# Minibinder design against a Rhodococcus YbjQ family protein

The target is a YbjQ family protein from Rhodococcus.

Target sequence: MIIATTNDIPGARITQVFGQVFGLTVRSRNIGSSFGSMVKSVRGGELKGVTQLLHDARQEALQRLQAEAEAVGANAVIAFRFETNEYADSGVEVCAYGTAVTI

Starting minibinder sequence: SEEEIMTPAEFKRFKRTMKRQAKEILAELGGDDDDDVDEEFEDFYATLDARETMSEEEMRKALRKLMKILRKKA

Predicted complex (target, then binder):
């Protein structure tokens, strides 16, 4: 799937517009939340597990957006935007959104 | 594209998708349903169901409000 922050894709013609799609992620400060067991599989006391957890929040929101785009029959998302909100005591919130289209 | 009012079909899909992702996130958080939090979701969804559509800016504000409700389960 092609994802662009612009309103067009160079070299492509938009054939159908499906409207807005989005993907949401909420992760708590508690590492033992939804996928805490998966994070703990990175054992050995390495800080890579924490870095991977923070990265995964952004990827999860993007994957949800892509799944919604695929569900409506899109092969691209234009006008893509990405909002991240971090709070030291509560965790992270990520919202990905854009316009689902076919090219 | 410019900020415009969503079509009725787009708004219906927007509401359905919000409910689906909220359910998935709640399951991932692993918390028990709190009756107060469930009521807050119901009130939020009722405000959406009272509308026929919304603008893209209003959609973004609604998503932020949903995220605040979900955060209470985290």

All structures and effects described here are computed predictions, and none has been checked by experiment.

1. Ile25Thr/Met67Arg is predicted to bind far worse than the parent sequence, here the starting design. In the parent, the binder's Ile25 (helix 1) and Met67 (helix 3) both rest against Leu24 and Val26 on a target strand, and Met67 also reaches target Glu93. Both replacements are more polar, which may leave this hydrophobic patch poorly covered. The variant cannot be placed reliably on the target, so its contacts do not show which mutation matters.

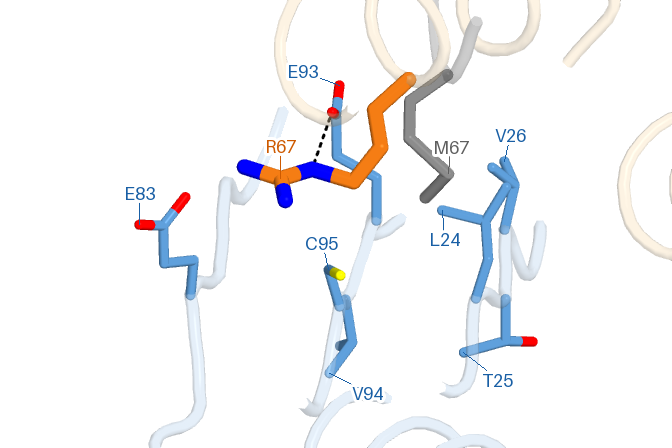
Met67Arg near target Leu24, Val26, Glu83 and Glu93, with the old side chain in gray, the new one in orange and target residues in blue. Each close-up shows one of several predicted models, with close polar atoms joined by dashes; the text goes by what most predictions agree on, which may be fewer bonds.

2. With Gln21Ile/Leu29Ser, predicted affinity decreases sharply. Gln21, in binder helix 1, hydrogen-bonds to the backbone of target Phe22 and Leu24 and lies against target Phe22 and Arg64, whereas binder Leu29 only grazes target Val26. No dependable binding arrangement emerges. An isoleucine side chain cannot form hydrogen bonds, which makes Gln21Ile the likelier cause.

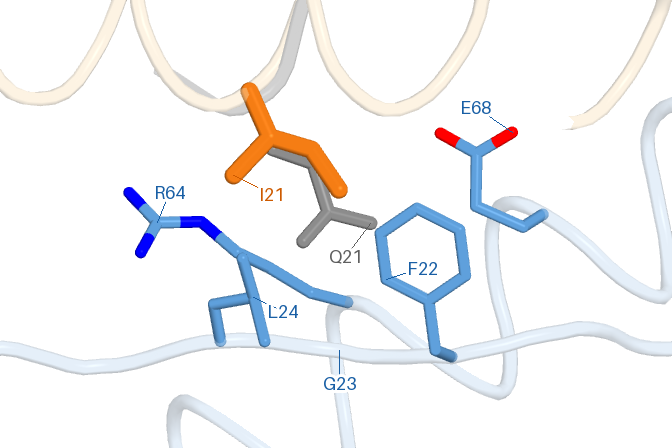
Gln21Ile laid onto the parent's pose, with target Phe22, Leu24, Arg64 and Glu68.

3. Gln21Arg/Arg60His ranks far lower, and its position on the target is uncertain. Arginine can donate hydrogen bonds, but it is longer than Gln21, lacks its acceptor oxygen and would bring positive charge close to target Arg64. In helix 3, histidine may also be too short to reproduce the contact of binder Arg60 with target Tyr97. Either change could account for the drop.

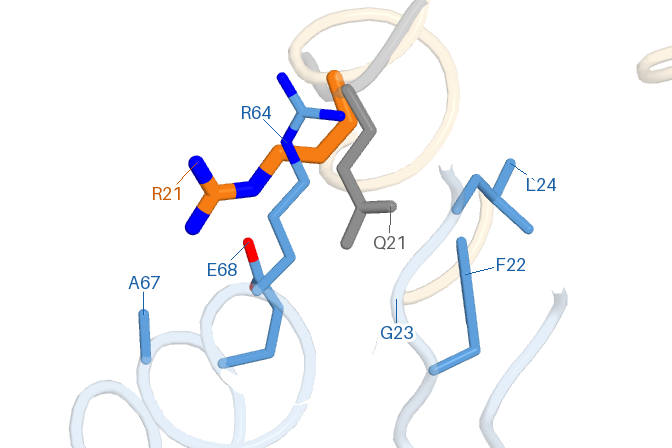
Gln21Arg superimposed on the parent's pose, beside target Phe22, Leu24, Arg64 and Glu68.

4. Leu26Ala/Glu56Asn is expected to be a stronger binder and becomes the parent sequence. Binder position 26, in helix 1, has no lasting contact with the target as either residue. In helix 3, Asn56 still lies against target Gln20 but lacks the hydrogen bond that Glu56 made to it, and binder Glu10 slips away from target Gly19. These contacts do not explain the gain, and neither mutation can be credited alone.

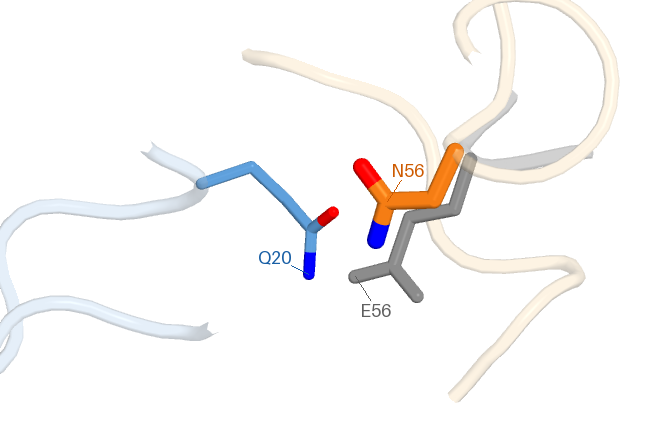
Glu56Asn next to target Gln20.

5. Predicted binding is greatly reduced for Phe14Tyr/Met67Tyr. In helix 1, Tyr14 keeps the contact with target Phe22 and adds target Gln20, but binder Asn56 and Met59 both lose touch with Gln20. Tyr67 still covers target Leu24, Val26 and Glu93, and hydrogen-bonds to the backbone of Val94, but gives up methionine's packing against Val94 and Cys95. The larger side chains may keep helix 3 from seating closely on the target's strands.

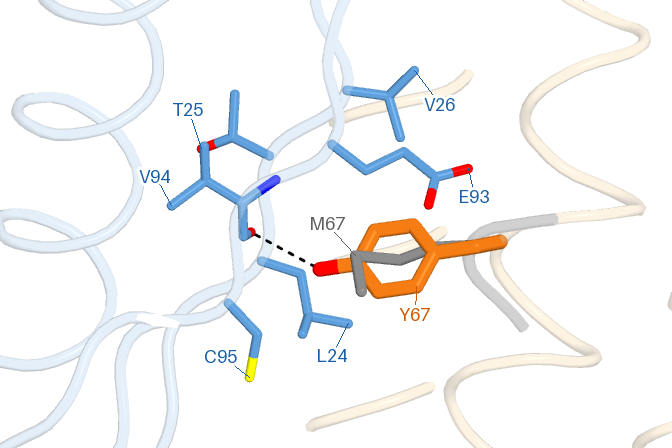
Met67Tyr among target Leu24, Val26, Glu93, Val94 and Cys95.

6. Arg13Lys/Gln21Leu is expected to be a much weaker binder, and the model finds no convincing placement for it. Arg13, in binder helix 1, hydrogen-bonds to the backbone of target Phe18 and touches target Val72, and the shorter lysine may not do both. Leucine, like isoleucine, cannot make the backbone hydrogen bonds of Gln21. The repeated losses suggest that glutamine matters here, although each replacement comes with a second mutation.

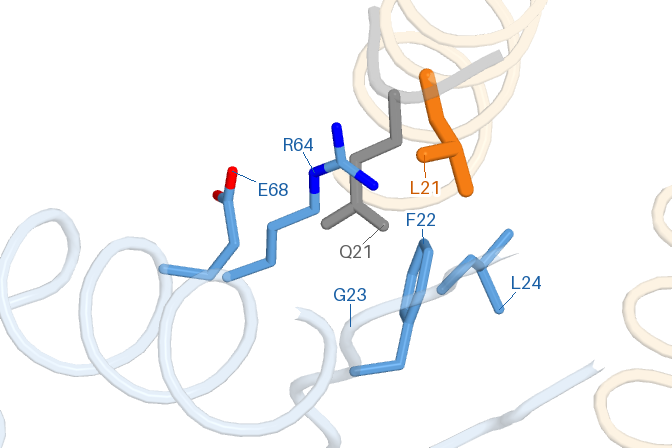
Gln21Leu overlaid on the parent's pose, near target Phe22, Leu24, Arg64 and Glu68.

7. With Met67Arg/Lys68Arg, predicted affinity increases, and both mutations pass into the parent sequence. Arg67 gives up methionine's packing on target Leu24, Val94 and Cys95, stays against Val26 and Glu93, and forms salt bridges with target Glu83 and Glu93. Binder Lys68 only brushed Glu93, and Arg68 has no persistent contact. Arg67 is thus the likelier contributor, as its long chain and charged tip suit a site where hydrophobic and acidic residues meet. This also casts suspicion on Ile25Thr in variant 1, though that variant had a different parent.

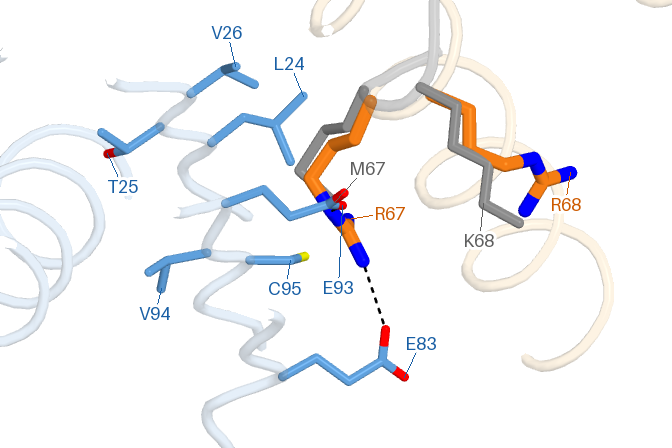
Met67Arg/Lys68Arg, with target Leu24, Val26, Glu83, Glu93 and Cys95.

8. Glu28Arg/Val37Ile leaves predicted binding essentially unchanged, so the parent is kept. Glu28, in binder helix 1, forms a salt bridge with target Arg64 but sits near the like charge of target Glu60. Arg28 reverses the situation, pairing with Glu60 while approaching target Arg27 and Arg64. Attraction and repulsion probably offset each other with either charge. Binder position 37, in helix 2, stays clear of the target.

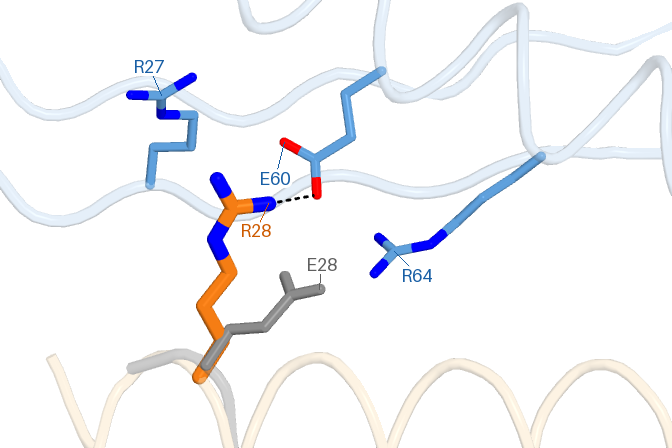
Glu28Arg with target Arg27, Glu60 and Arg64.

9. Glu10Arg/Arg71Met ranks about level with the parent and is not carried forward. In helix 1, Glu10 hardly reaches the target, while Arg10 hydrogen-bonds to the backbone of target Val17 and Phe18 and lies along Phe18 and Gly19. In helix 3, Met71 trades the salt bridge with target Glu93 for broader packing on Val26, Tyr87, Ser90, Val92 and Glu93. Binder Arg67 shifts from target Val26 to Leu24 and Cys95, and binder Ala74 meets target Ser28. The added contacts may only make up for those lost.

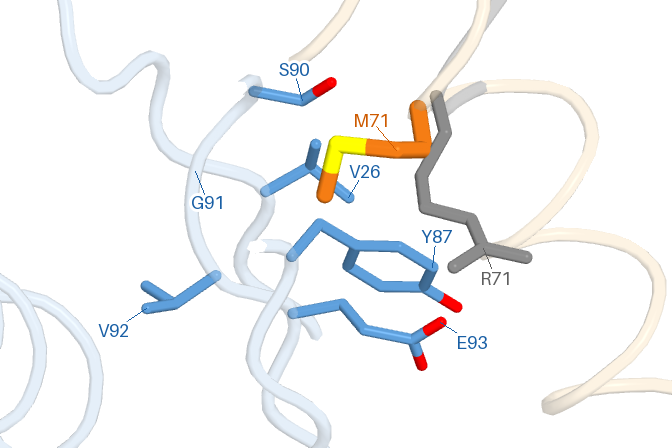
Arg71Met among target Val26, Tyr87, Ser90, Val92 and Glu93.

10. Leu29Trp/Leu63Gln is predicted to bind much worse. In the current parent, binder Leu29 nestles against target Val26 and loop residue Ile31, whereas Trp29 only skims Val26. In helix 3, Gln63 keeps leucine's contact with target Phe22 but loses Leu24. Binder Ile25 also comes off target Val26, and Asn56 off target Gln20, although Arg67 gains target Leu24. A bulky ring and a polar amide appear to fit this hydrophobic strip less well than the leucines.

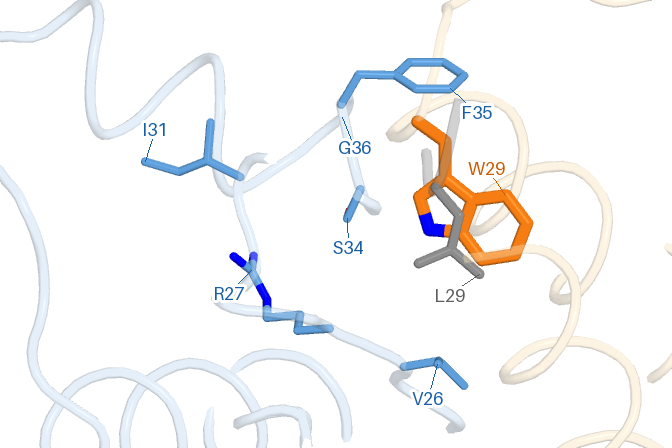
Leu29Trp near target Val26, Arg27 and Ile31.

11. For Asn56Tyr/Leu66Ala, predicted affinity hardly moves, and the parent stays. Tyr56 leans on target Gln20 as Asn56 does, so the ring finds no new partner. Binder Leu66, in helix 3, has only a marginal contact with target Leu24. Alanine loses it, while binder Arg67 picks up Leu24. Both positions seem to tolerate a change in size.

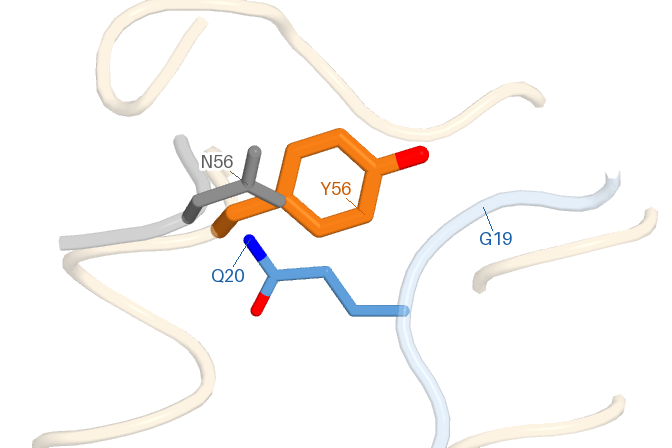
Asn56Tyr beside target Gly19 and Gln20.

12. Arg20Lys/Arg64Met ranks far below the parent. Binder Arg20, in helix 1, forms a salt bridge with Glu68 on a target helix, but Lys20 holds no steady contact despite having the same charge. In helix 3, Met64 touches target Cys95 in place of the salt bridge from binder Arg64 to target Glu83. Binder Arg67 also loses target Glu83 and Val26. New packing by binder Leu63 and Leu66 apparently cannot replace these charge pairs.

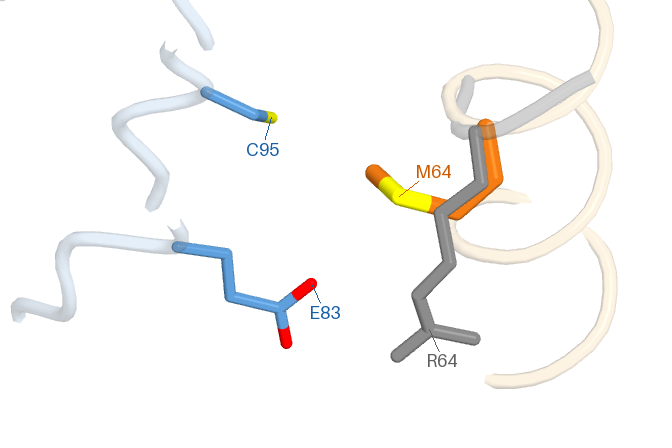
Arg64Met in the binder, with target Glu83 and Cys95.

13. Thr17Glu/Arg60Gln is expected to be a far weaker binder, with no well-defined position on the target. Thr17, in binder helix 1, sits against target Phe22 and Glu68, so glutamate would put a negative charge beside an aromatic ring and another acid. Gln60 may also fall short of target Tyr97, which binder Arg60 reaches. The two effects cannot be separated.

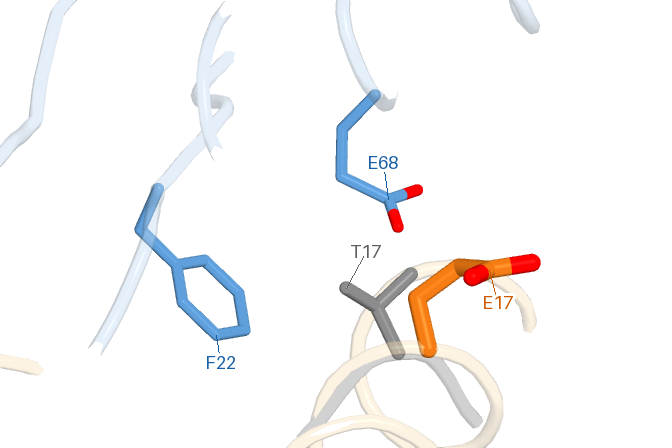
Thr17Glu placed on the parent's pose, next to target Phe22 and Glu68.

14. Predicted binding is strongly reduced with Met59Phe/Arg60Lys. In helix 3, Phe59 extends methionine's contact with target Gln20 to Phe22 and Tyr97, and Lys60 still touches Tyr97. Along the same helix, Asn56 loses target Gln20, Leu63 exchanges target Leu24 for Cys95, Leu66 gains Leu24, and Arg67 moves from target Val26 to Leu24. The ring may push the helix out of its preferred seat. However, every variant replacing binder Arg60 ranks far lower, so lysine may share the responsibility.

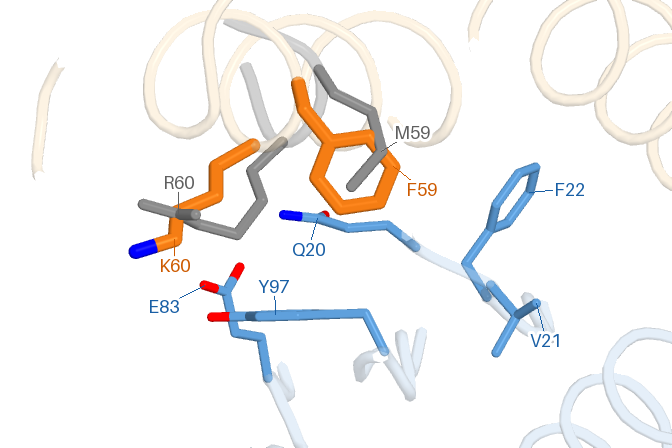
Met59Phe/Arg60Lys with target Gln20, Phe22, Glu83 and Tyr97.

15. Glu10Gln/Leu66Ala is predicted to bind about as well as the parent, which is retained. Gln10 turns a fleeting contact into a hydrogen bond with the backbone of target Phe18. Ala66 again loses the light contact with target Leu24, and binder Arg67 again gains that residue. As in variant 9, backbone hydrogen bonding from position 10 comes with no net benefit, perhaps because water competes for such bonds at the edge of an interface.

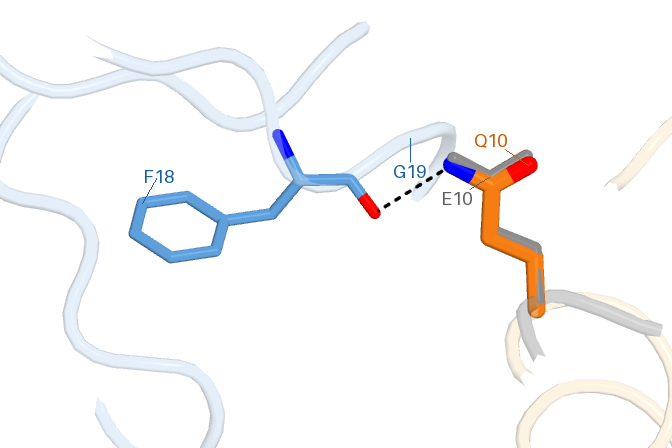
Glu10Gln near target Phe18 and Gly19.

16. Leu63Tyr/Arg67Asn brings a large decrease in predicted affinity, and no reliable complex is modelled. Tyrosine may be too bulky for the space that binder Leu63 fills against target Phe22 and Leu24. Asparagine is short and neutral, so it cannot reproduce the salt bridges from binder Arg67 to target Glu83 and Glu93, and it is unlikely to cover Val26 as well.

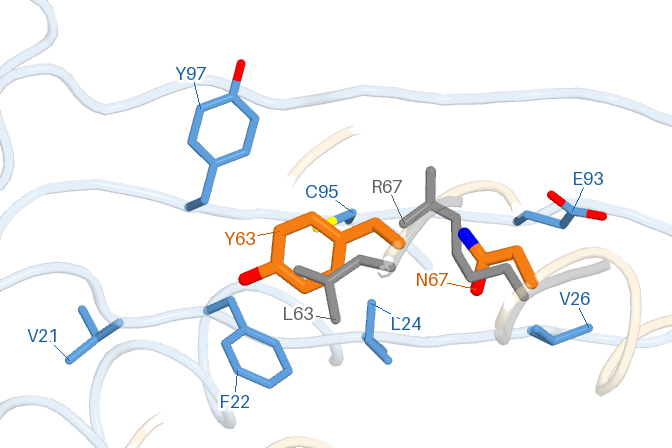
Leu63Tyr/Arg67Asn laid onto the parent's pose, among target Phe22, Leu24, Val26, Glu93, Cys95 and Tyr97.

17. Arg67Phe/Leu70Asn ranks much lower, and how it would sit on the target is unresolved. Phenylalanine removes the charge that pairs with target Glu83 and Glu93 and, like tyrosine in variant 5, may be too broad for the site. Further along helix 3, polar asparagine replaces the leucine that covers target Val26. Either change could weaken this end of the interface.

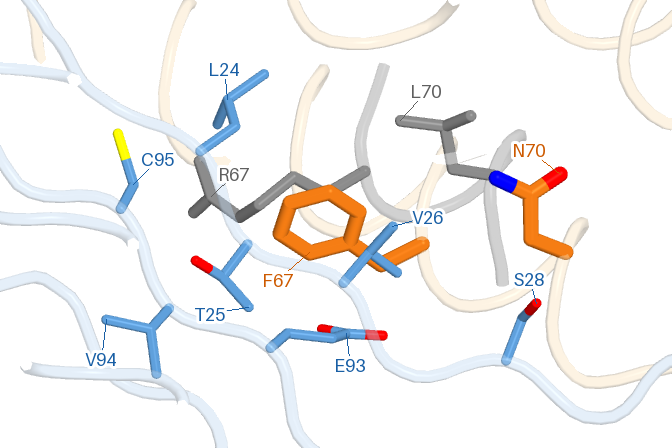
Arg67Phe/Leu70Asn overlaid on the parent's pose, with target Leu24, Val26, Ser28, Glu93 and Cys95.

The best design overall is variant 7, which carries Leu26Ala/Glu56Asn/Met67Arg/Lys68Arg. It is predicted to bind far better than the starting design, and its interface is modelled with confidence.

Final sequence: SEEEIMTPAEFKRFKRTMKRQAKEIAAELGGDDDDDVDEEFEDFYATLDARETMSNEEMRKALRKLRRILRKKA

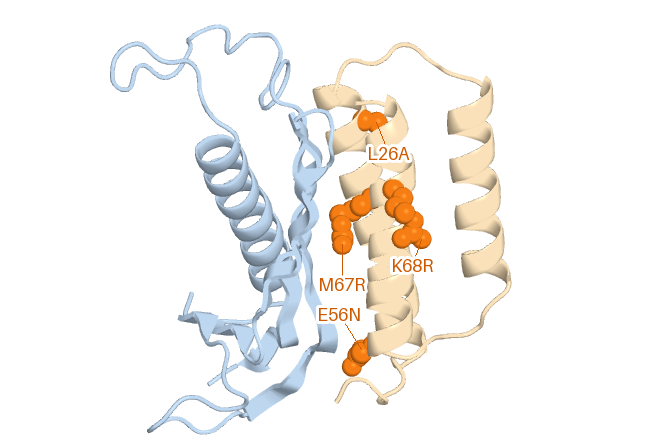
The whole final complex, with the target in pale blue, the binder in pale orange and side chains that differ from the start as orange spheres.

The predictions favor a binder that covers the target's hydrophobic Phe22, Leu24 and Val26 with close-fitting, largely nonpolar side chains. Here these are Phe14, Thr17, Met18, Ile25 and Leu29 from helix 1, and Leu63 and Leu70 from helix 3. Beside this strip, the favored design uses Gln21 to hydrogen-bond to the backbone of target Phe22 and Leu24, and Arg13 to do the same at target Phe18.

Around that core, the predictions favor arginines facing the target's acids: binder Arg20 at Glu68, binder Arg64 and Arg67 at Glu83, and Arg67 again at Glu93. Binder Arg60 lies on target Tyr97, and binder Glu24 pairs with target Arg64. Binder positions 10, 28, 37, 56, 66 and 71 appear more permissive.

The changes to avoid, judging from paired mutations whose individual effects remain uncertain, are replacing Gln21, putting polar residues at binder positions 25, 63 or 70, placing an acid at 17, shortening the interface arginines at 13, 20, 60, 64 or 67, and introducing aromatic rings at 29, 59, 63 or 67. Extra contacts alone do not reliably improve predicted binding, especially when they displace existing ones.